The surface covered by this binder lay along the edge of a β-sheet, where exposed backbone, a few charged side chains and small hydrophobic patches ran into the neighbouring loops and helices. It belonged to a glycosyltransferase 2-like domain-containing protein from Serratia, and the binder was a 115-residue nanobody. All structures and binding effects described here were computed, so experiments might show something different.

Target sequence: MNDFESNVTVAAAIIVKNEERCIARCIDSLLPLFQEIIVVDTGSTDNTLKILNGYLADGVKIFHTEWEDSFSKPRNLAISKSISNYIFLLMQMNMLFLQSMKFQRYL

Starting nanobody: EVQLVESGGGLVQAGESLRLSCAASGSTQRFFFWGWYRQPPGKQREGVAAIWRDDHKNYAESVKGRFAISKANAKNTVYLQMNSLRPEDTAVYYCKVKNQGTSYWGQGTQVTVSS

Structure prediction before any mutation:
Amino acid sequence: MNDFESNVTVAAAIIVKNEERCIARCIDSLLPLFQEIIVVDTGSTDNTLKILNGYLADGVKIFHTEWEDSFSKPRNLAISKSISNYIFLLMQMNMLFLQSMKFQRYL
Amino acid sequence: EVQLVESGGGLVQAGESLRLSCAASGSTQRFFFWGWYRQPPGKQREGVAAIWRDDHKNYAESVKGRFAISKANAKNTVYLQMNSLRPEDTAVYYCKVKNQGTSYWGQGTQVTVSS
């Protein structure tokens, strides 16, 4: 039927640290595809957070947690903060990784 | 089609408060989120605050603790309470919603803060 009137919502989640060179391009590529973009910063010290704050009214949720040598803490935080039916987890900026706590069927 | 009408702007002195309102018409759906942007004179438009359907809120670092975003779902309206205003808050303030991939912007309301 009409995808533009679908009740299904899809989020993308990104875990970032010190990605000032590519974070804007990454977010720009996601905005047309996802209604909710969740970014978990794990300790950026460059301009990453300043750039992300430029998107805060475009459907980008920004969270912070400490990096503890594992993706599980920032991943679980992103999942817990989503209000979407499905969430795609992007473990690295150059690759799209598909994972959802609510995902149970083929895309 | 969604239409957004901002109101509540004006000229105030530094340290004073203003409350902006943005009412939406043309859609009965609850939006996934509402955003406020501002465009300072001669500068690019920047995000100020956002509120999601679940009442999650984000603020620009420069306004945290001074501005508060809220919504009234029954009125299809979002508000921005701006306290402790500074001259650098001078800008045209816009509200925005996104509905099914399409962004809708209001016409903007001028806020001028004199020192």
């Amino acid at each position: 039927m009409n995808d533009f009137e679908s009740n299904v919502t899809v989020a993308a989640a990104i875990i970032v640290k010190n990605e000032e060179r590519c974070i804007a391009r990454c977010i720009d590529s996601l905005l047309p595809l996802f209604q909710e973009i969740i970014v978990v910063d794990t300790g950026s010290t460059d301009n990453t957070l300043k750039i992300l704050n430029g998107y805060l009214a475009d459907g980008v949720k920004i969270f912070h947690t400490e990096w503890e040598d594992s993706f599980s803490k920032p991943r679980n935080l992103a999942i817990s903060k989503s209000i979407s039916n499905y969430i795609f987890l992007l473990m690295q900026m150059n690759m799209l990784f598909l994972q959802s706590m609510k995902f149970q069927r083929y895309l | 089609e969604v239409q957004l009408v901002e109101s509540g702007g004006g000229l105030v002195q530094a340290g004073e408060s203003l409350r902006l309102s943005c009412a939406a018409s043309g859609s009965t759906q609850r939006f996934f989120f509402w955003g406020w942007y501002r465009q300072p004179p001669g500068k690019q438009r920047e995000g100020v605050a956002a509120i999601w359907r679940d009442d999650h809120k984000n603020y620009a670092e420069s306004v945290k603790g001074r501005f508060a975003i809220s919504k009234a779902n029954a009125k299809n309206t979002v508000y921005l309470q701006m306290n402790s205003l500074r001259p650098e808050d001078t800008a045209v303030y816009y509200c925005k919603v996104k509905n099914q991939g399409t962004s809708y912007w209001g016409q903007g309301t001028q806020v001028t803060v004199s020192s």

Numbering is sequential along each chain, with no antibody scheme applied. Residues belong to the nanobody unless identified as the target's.

At the start, Phe32 in CDR1 rested against target Thr9, Gln35, Glu36 and Ile83. Phe33, framework Tyr37 and CDR3 Lys96 held the target's Ala57–Gly59 loop. In CDR2, Trp52, Asp54 and His56 surrounded target Lys61, while Lys98 in CDR3 reached the backbone of target Leu31. Each variant was made from, and compared with, the best design so far, called the parent.

Phe33Tyr + Ala50Gln was predicted to bind far more weakly than the parent. Phe33 had covered target Ala57, Asp58 and Gly59, and Ala50 in CDR2 had just reached target Leu56 and Ala57. The variant could not be placed reliably on the target. Both mutations added size and polarity beside the same loop, which may have had no room for them, but their effects could not be separated.

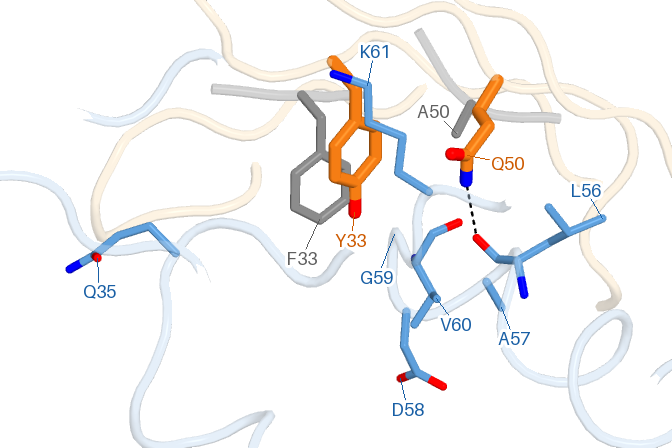
Phe33Tyr + Ala50Gln beside target Leu56 to Lys61, with the old side chains in gray, the new ones in orange and target residues in blue. Only one of the repeated predictions is pictured each time, with dashes for its possible hydrogen bonds; a bond that most other predictions lack is treated as absent in the text.

Gln100Phe, in CDR3, left predicted binding about the same. The glutamine had only grazed target Ser6, whereas the phenylalanine lay against target Asn7 and Thr9 and hydrogen-bonded through its own backbone to target Gln35. Asn58 also settled against target Leu56. These added contacts brought no clear benefit, and the parent was retained.

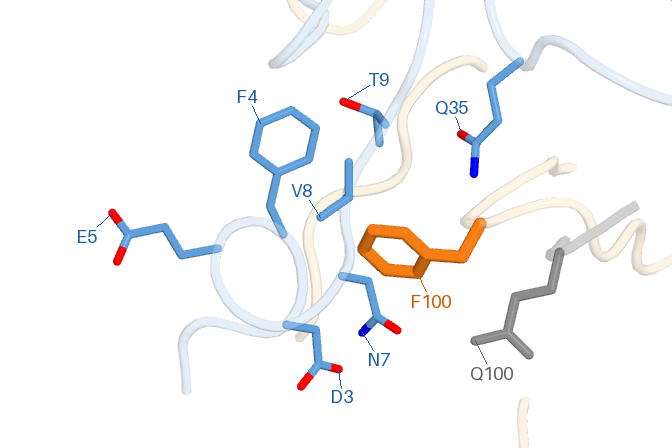
Gln100Phe with target Asn7, Val8, Thr9 and Gln35.

With Trp52Arg + Lys96Ser, the modelled interface deteriorated sharply. Trp52 had lain across target Gly59, Val60 and Lys61, and Lys96 had formed a salt bridge with target Asp58. No dependable binding arrangement emerged. Placing a positive charge near the target's lysine and removing the aspartate's partner were both plausible causes.

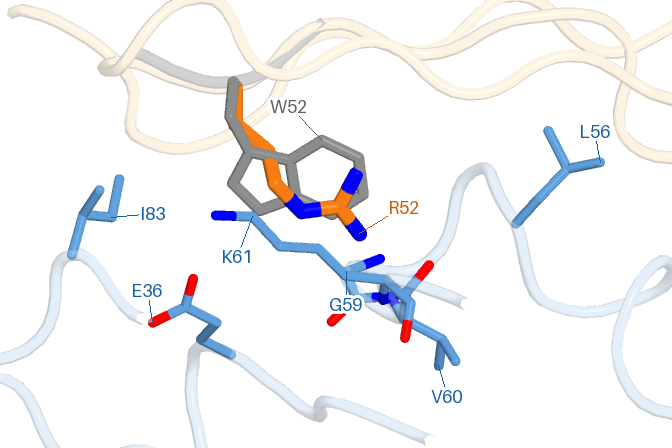
Trp52Arg, with the variant overlaid on the parent's pose, near target Glu36, Gly59, Val60 and Lys61.

Trp52Leu was predicted to bind about as well as the parent and was not kept. Of the tryptophan's partners, leucine retained only target Lys61, and the nanobody shifted. Tyr37 lost its packing against target Ala57 and Lys96 its salt bridge to target Asp58, while Asn58 gained contact with target Leu56 and a hydrogen bond to its backbone. A smaller hydrophobic residue seemed tolerable, perhaps because these changes offset one another.

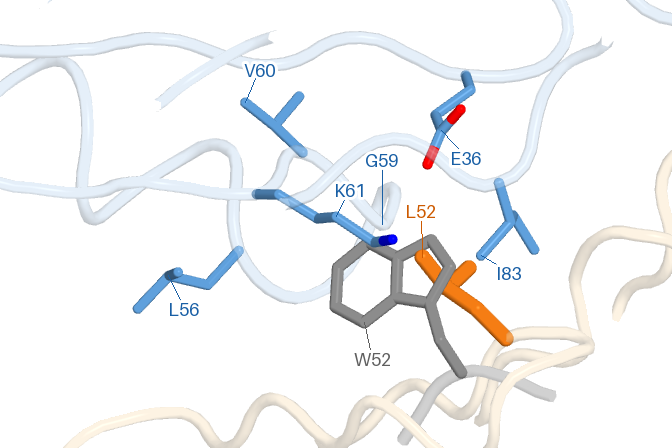
Trp52Leu shown with target Leu56, Gly59, Val60 and Lys61.

Trp52Gln was predicted to bind much worse. With an amide replacing the indole that had covered target Gly59 to Lys61, the nanobody's position became uncertain. Glutamine is similar in size to the tolerated leucine, so the loss of hydrophobic character was a likelier cause than the loss of volume.

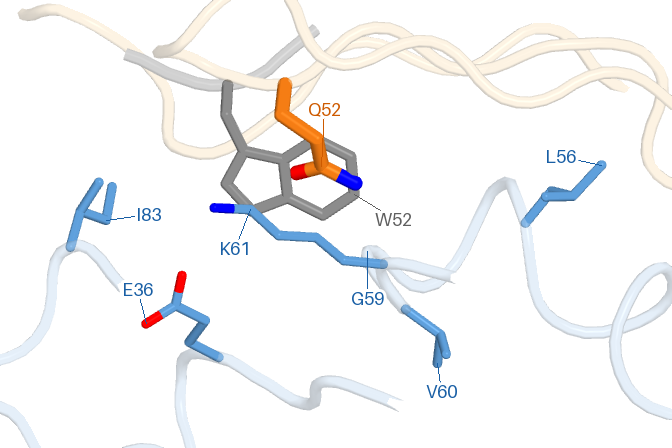
Trp52Gln next to the target's Gly59–Lys61 segment.

The modelled interface deteriorated with Ala50Trp. The alanine's methyl group had sat just within reach of target Leu56 and Ala57, and the variant gave no trustworthy complex. An indole probably needed more space than was available where this part of the target approached the nanobody.

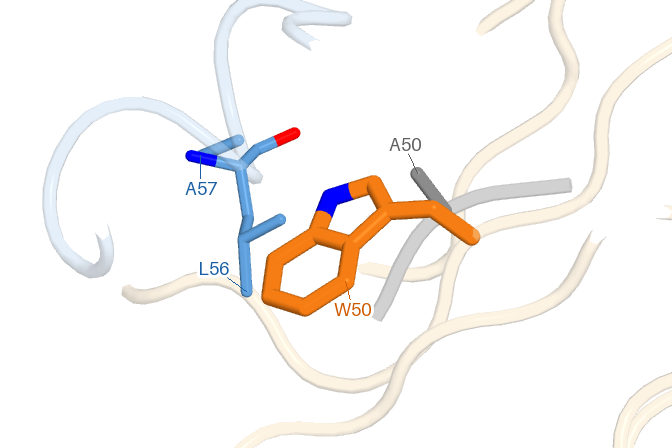
Ala50Trp alongside target Leu56 and Ala57.

For Trp52Lys, predicted binding was far weaker. The tryptophan's contacts with target Gly59, Val60 and Lys61 gave way to no well-defined arrangement. A flexible, charged chain is a poor substitute for a flat nonpolar face, and repulsion from target Lys61 may have added to the cost. Together with leucine and glutamine, this pointed to a hydrophobic requirement at position 52.

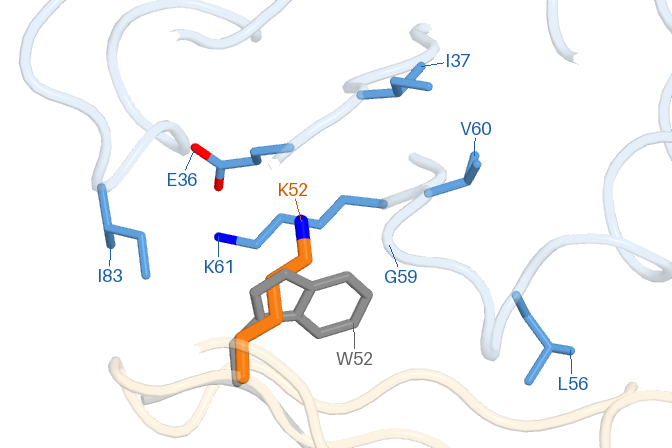
Trp52Lys, superimposed on the parent's pose, with target Glu36, Gly59, Val60 and Lys61.

Asn58Val, in CDR2, was predicted to bind more weakly. The asparagine had made only glancing contact with target Leu56, Val60, Lys61 and Ile62, yet the valine variant could not be positioned with confidence. Valine branches close to the backbone and its side chain cannot hydrogen-bond, which may have suited the polar edge of the target's strand poorly.

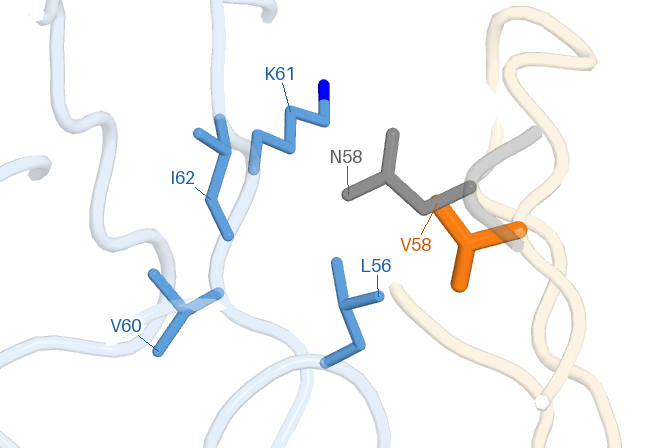
Asn58Val near target Leu56, Val60, Lys61 and Ile62.

Tyr59Trp made no appreciable difference to the modelled interface. At this CDR2 position, both the old ring and the new one merely brushed target Leu56. The site appeared too peripheral for extra aromatic surface to matter, and the starting design remained the parent.

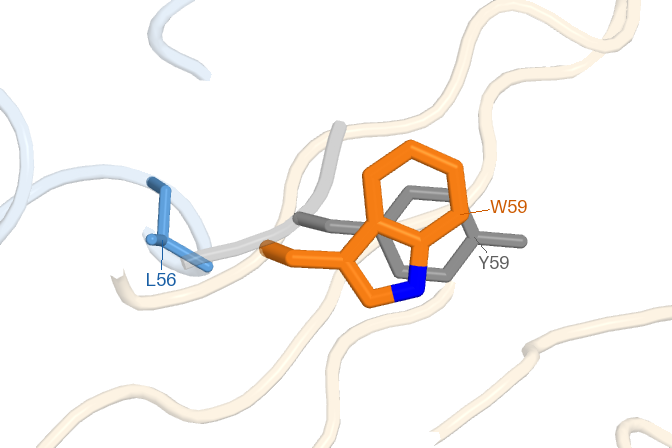
Tyr59Trp and target Leu56.

Phe32Trp + Lys98Arg was predicted to bind more tightly and became the parent. Trp32 occupied the same patch as the phenylalanine, formed by target Thr9, Gln35, Glu36 and Ile83. Where Lys98 had hydrogen-bonded only to the backbone of target Leu31, Arg98 bonded to the backbones of target Leu31, Phe34 and Asp58 and also leaned on that leucine. Ala50 took over from Phe33 in contacting target Ala57, and Tyr37 lost its hydrogen bond to target Asp58. A guanidinium group can bridge several carbonyls and an indole offers a broader face, so either mutation, or both, could have supplied the gain.

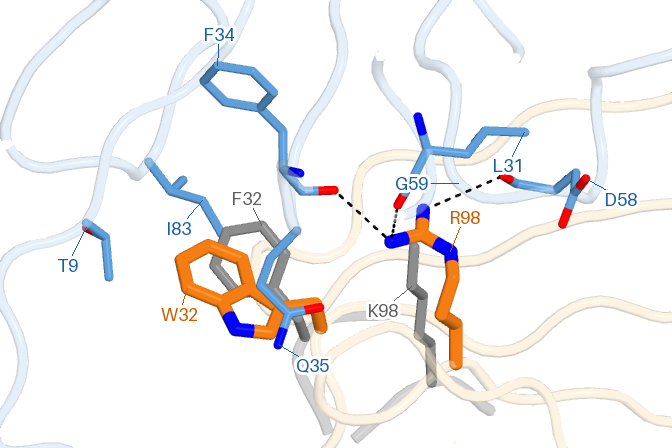
Phe32Trp + Lys98Arg among target Thr9, Leu31, Phe34, Gln35, Asp58 and Ile83.

Asp54Gln caused a large deterioration in the modelled interface. Asp54 had formed a salt bridge with target Lys61 and rested against target Ile83, and without it no reliable complex was found. Glutamine is longer and neutral, so the result suggested that a short acidic side chain facing the lysine helped anchor CDR2.

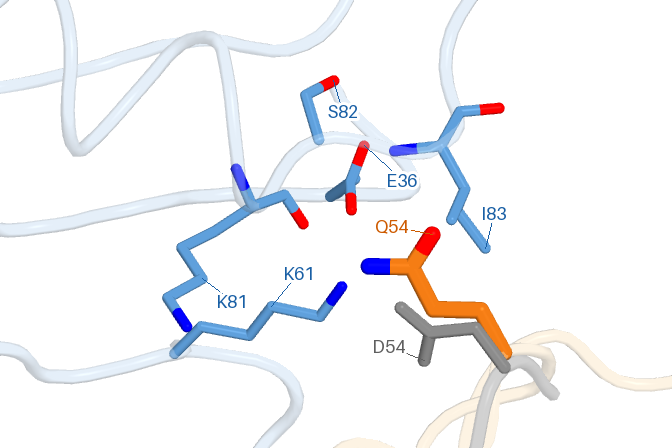
Asp54Gln, laid over the parent's pose, with target Glu36, Lys61, Lys81 and Ile83.

Gly35Glu + Arg53Thr was predicted to bind far worse. Gly35, at the end of CDR1, had been at the limit of contact with target Ala57, and Arg53 in CDR2 had lain against target Ile83. The variant's placement was unresolved. Glutamate may have crowded the target's loop and brought a like charge near its Asp58, while threonine may have been too short to reach the isoleucine. Neither effect was isolated.

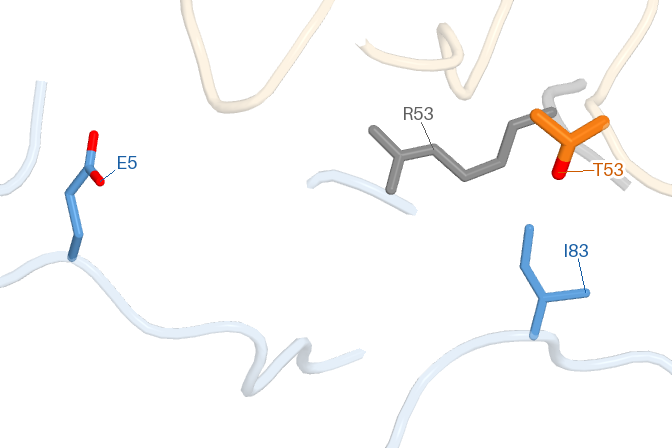
Arg53Thr with target Glu5 and Ile83.

Gln100Phe, now made in the parent carrying Trp32 and Arg98, improved the modelled interface and was carried forward. The glutamine had only skimmed target Gln35. The phenylalanine nestled against target Pro32, Leu33, Phe34 and Gln35, and its backbone hydrogen-bonded to that glutamine. When the same mutation was neutral earlier, the ring had lain by target Asn7 and Thr9. The intervening mutations may have positioned CDR3 so that it could reach the more hydrophobic patch, an example of how a mutation's value can depend on its background.

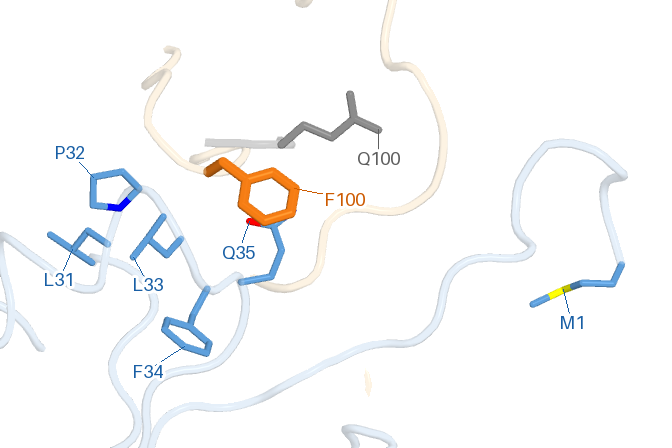
Gln100Phe beside target Leu31, Pro32, Leu33, Phe34 and Gln35.

Asn99Thr, at the adjacent CDR3 position, was predicted to bind worse. Asn99 had hydrogen-bonded to target Gln35, which threonine scarcely reached. Also lost were a salt bridge that Arg98 made to target Asp58 in this parent, and the contacts of Phe100 with target Pro32 and Ala50 with target Ala57. Tyr37 regained its bond to target Asp58 and Trp52 met target Glu36, but these did not compensate. The asparagine probably helped hold its CDR3 neighbours in place.

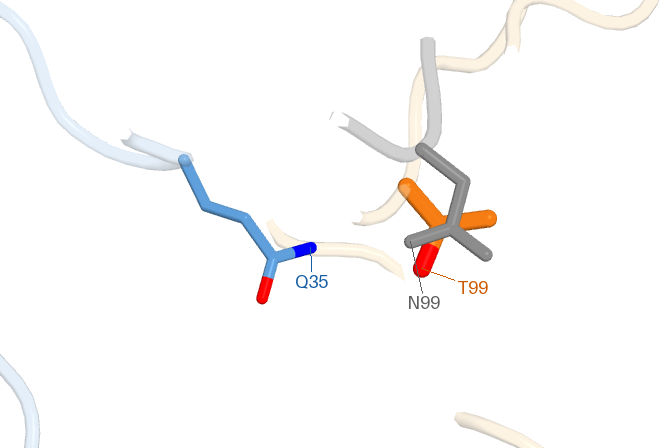
Asn99Thr and target Gln35.

With Phe33Leu + Asn58Phe, predicted binding weakened greatly. Leu33 touched target Ala57 and Asp58 instead of target Asp58 and Gly59. In this parent, Asn58 had hydrogen-bonded to the backbones of target Leu56 and Val60; Phe58 gave up those bonds and lay against target Leu56, Lys61, Ile62 and Phe63. Contact with target Glu36 passed from Trp32 to Trp52, while His56 lost its packing against target Lys61 and Arg98 against target Leu31. Covering backbone groups without bonding to them may have been costly, though the leucine could have shared the responsibility.

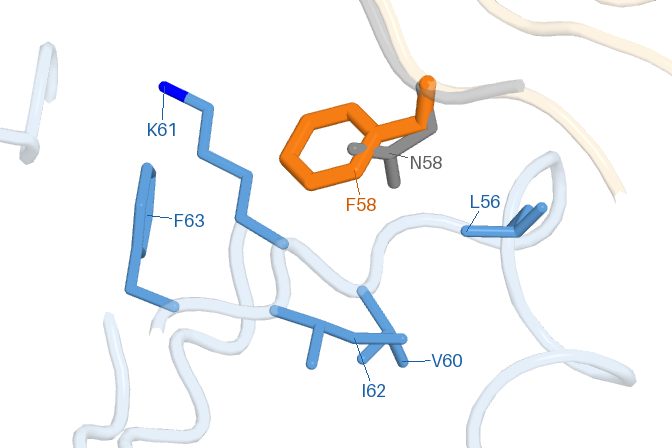
Asn58Phe with target Leu56 and the target's Val60–Phe63 strand.

Asn58Gln was predicted to bind better and replaced the parent. Glutamine preserved the hydrogen bonds to the backbones of target Leu56 and Val60 and extended them to target Ile62, while its packing moved from target Leu56 to target Lys61. The extra methylene apparently let the same amide chemistry reach farther along the exposed strand.

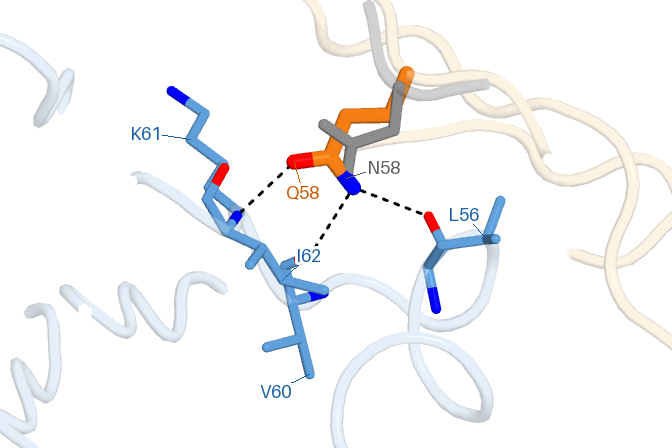
Asn58Gln alongside target Leu56, Val60, Lys61 and Ile62.

The modelled interface deteriorated severely with Gln58Trp. The amide that had bonded to the backbones of target Leu56, Val60 and Ile62 was gone, and no convincing pose remained. A rigid, bulky indole cannot reproduce an amide's paired donor and acceptor. The valine and phenylalanine variants were also consistent with a preference for an amide here.

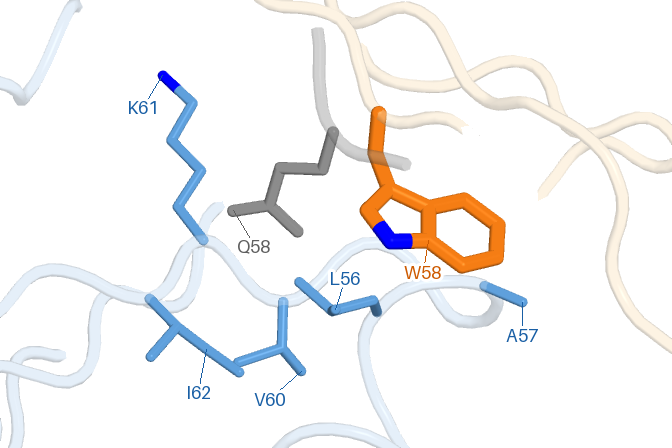
Gln58Trp near target Leu56, Ala57, Val60, Lys61 and Ile62.

Gly35Ile was predicted to bind much more weakly. Isoleucine pressed against target Ala57, which the glycine had hardly reached, and Lys96 gained a hydrogen bond to that alanine's backbone. However, Tyr37 lost both its packing against target Ala57 and its bond to that residue's backbone, and Ala50 lost contact with it too. The new side chain seemed to fill space that the target's loop had needed in order to seat fully.

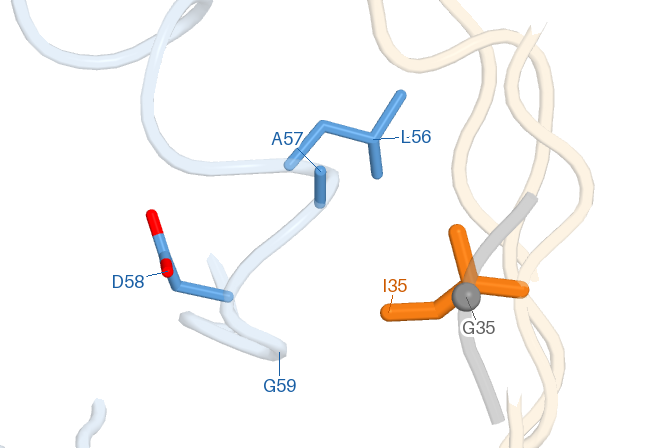
Gly35Ile with target Leu56, Ala57, Asp58 and Gly59.

The best design overall carried Phe32Trp + Asn58Gln + Lys98Arg + Gln100Phe. It was predicted to bind far more tightly than the starting nanobody, and its interface was modelled with confidence.

Final nanobody: EVQLVESGGGLVQAGESLRLSCAASGSTQRFWFWGWYRQPPGKQREGVAAIWRDDHKQYAESVKGRFAISKANAKNTVYLQMNSLRPEDTAVYYCKVRNFGTSYWGQGTQVTVSS

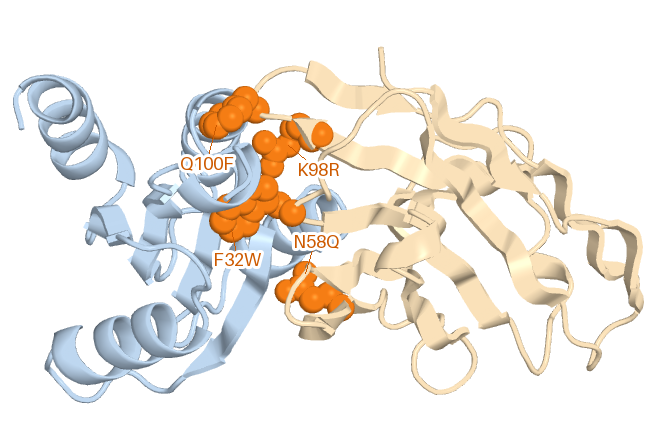
The whole final complex, with the target in pale blue, the nanobody in pale orange and the side chains of Trp32, Gln58, Arg98 and Phe100 as orange spheres.

The predictions favored a binder that satisfied this target's exposed backbone and placed hydrophobic side chains on the patches beside it. Along the target's strand, that meant an amide at position 58, preferably glutamine, an acidic residue at 54 facing target Lys61, and a hydrophobic one at 52, where tryptophan and leucine were comparable. In CDR3, they favored Asn99 bonding to target Gln35 and Phe100 covering target Pro32 to Gln35. That phenylalanine helped only once Trp32 and Arg98, which were favored as a pair, were present. Phe33, Tyr37 and Lys96 held the target's Ala57–Gly59 loop and His56 met target Lys61 and Phe63, although none was mutated alone.

The changes to avoid, according to the same predictions, were polar or positive side chains at 52, loss of the charge at 54, hydrophobic replacements at 58 and threonine at 99. Positions 35 and 50 did best as glycine and alanine, probably because their small size left room for the target's loop.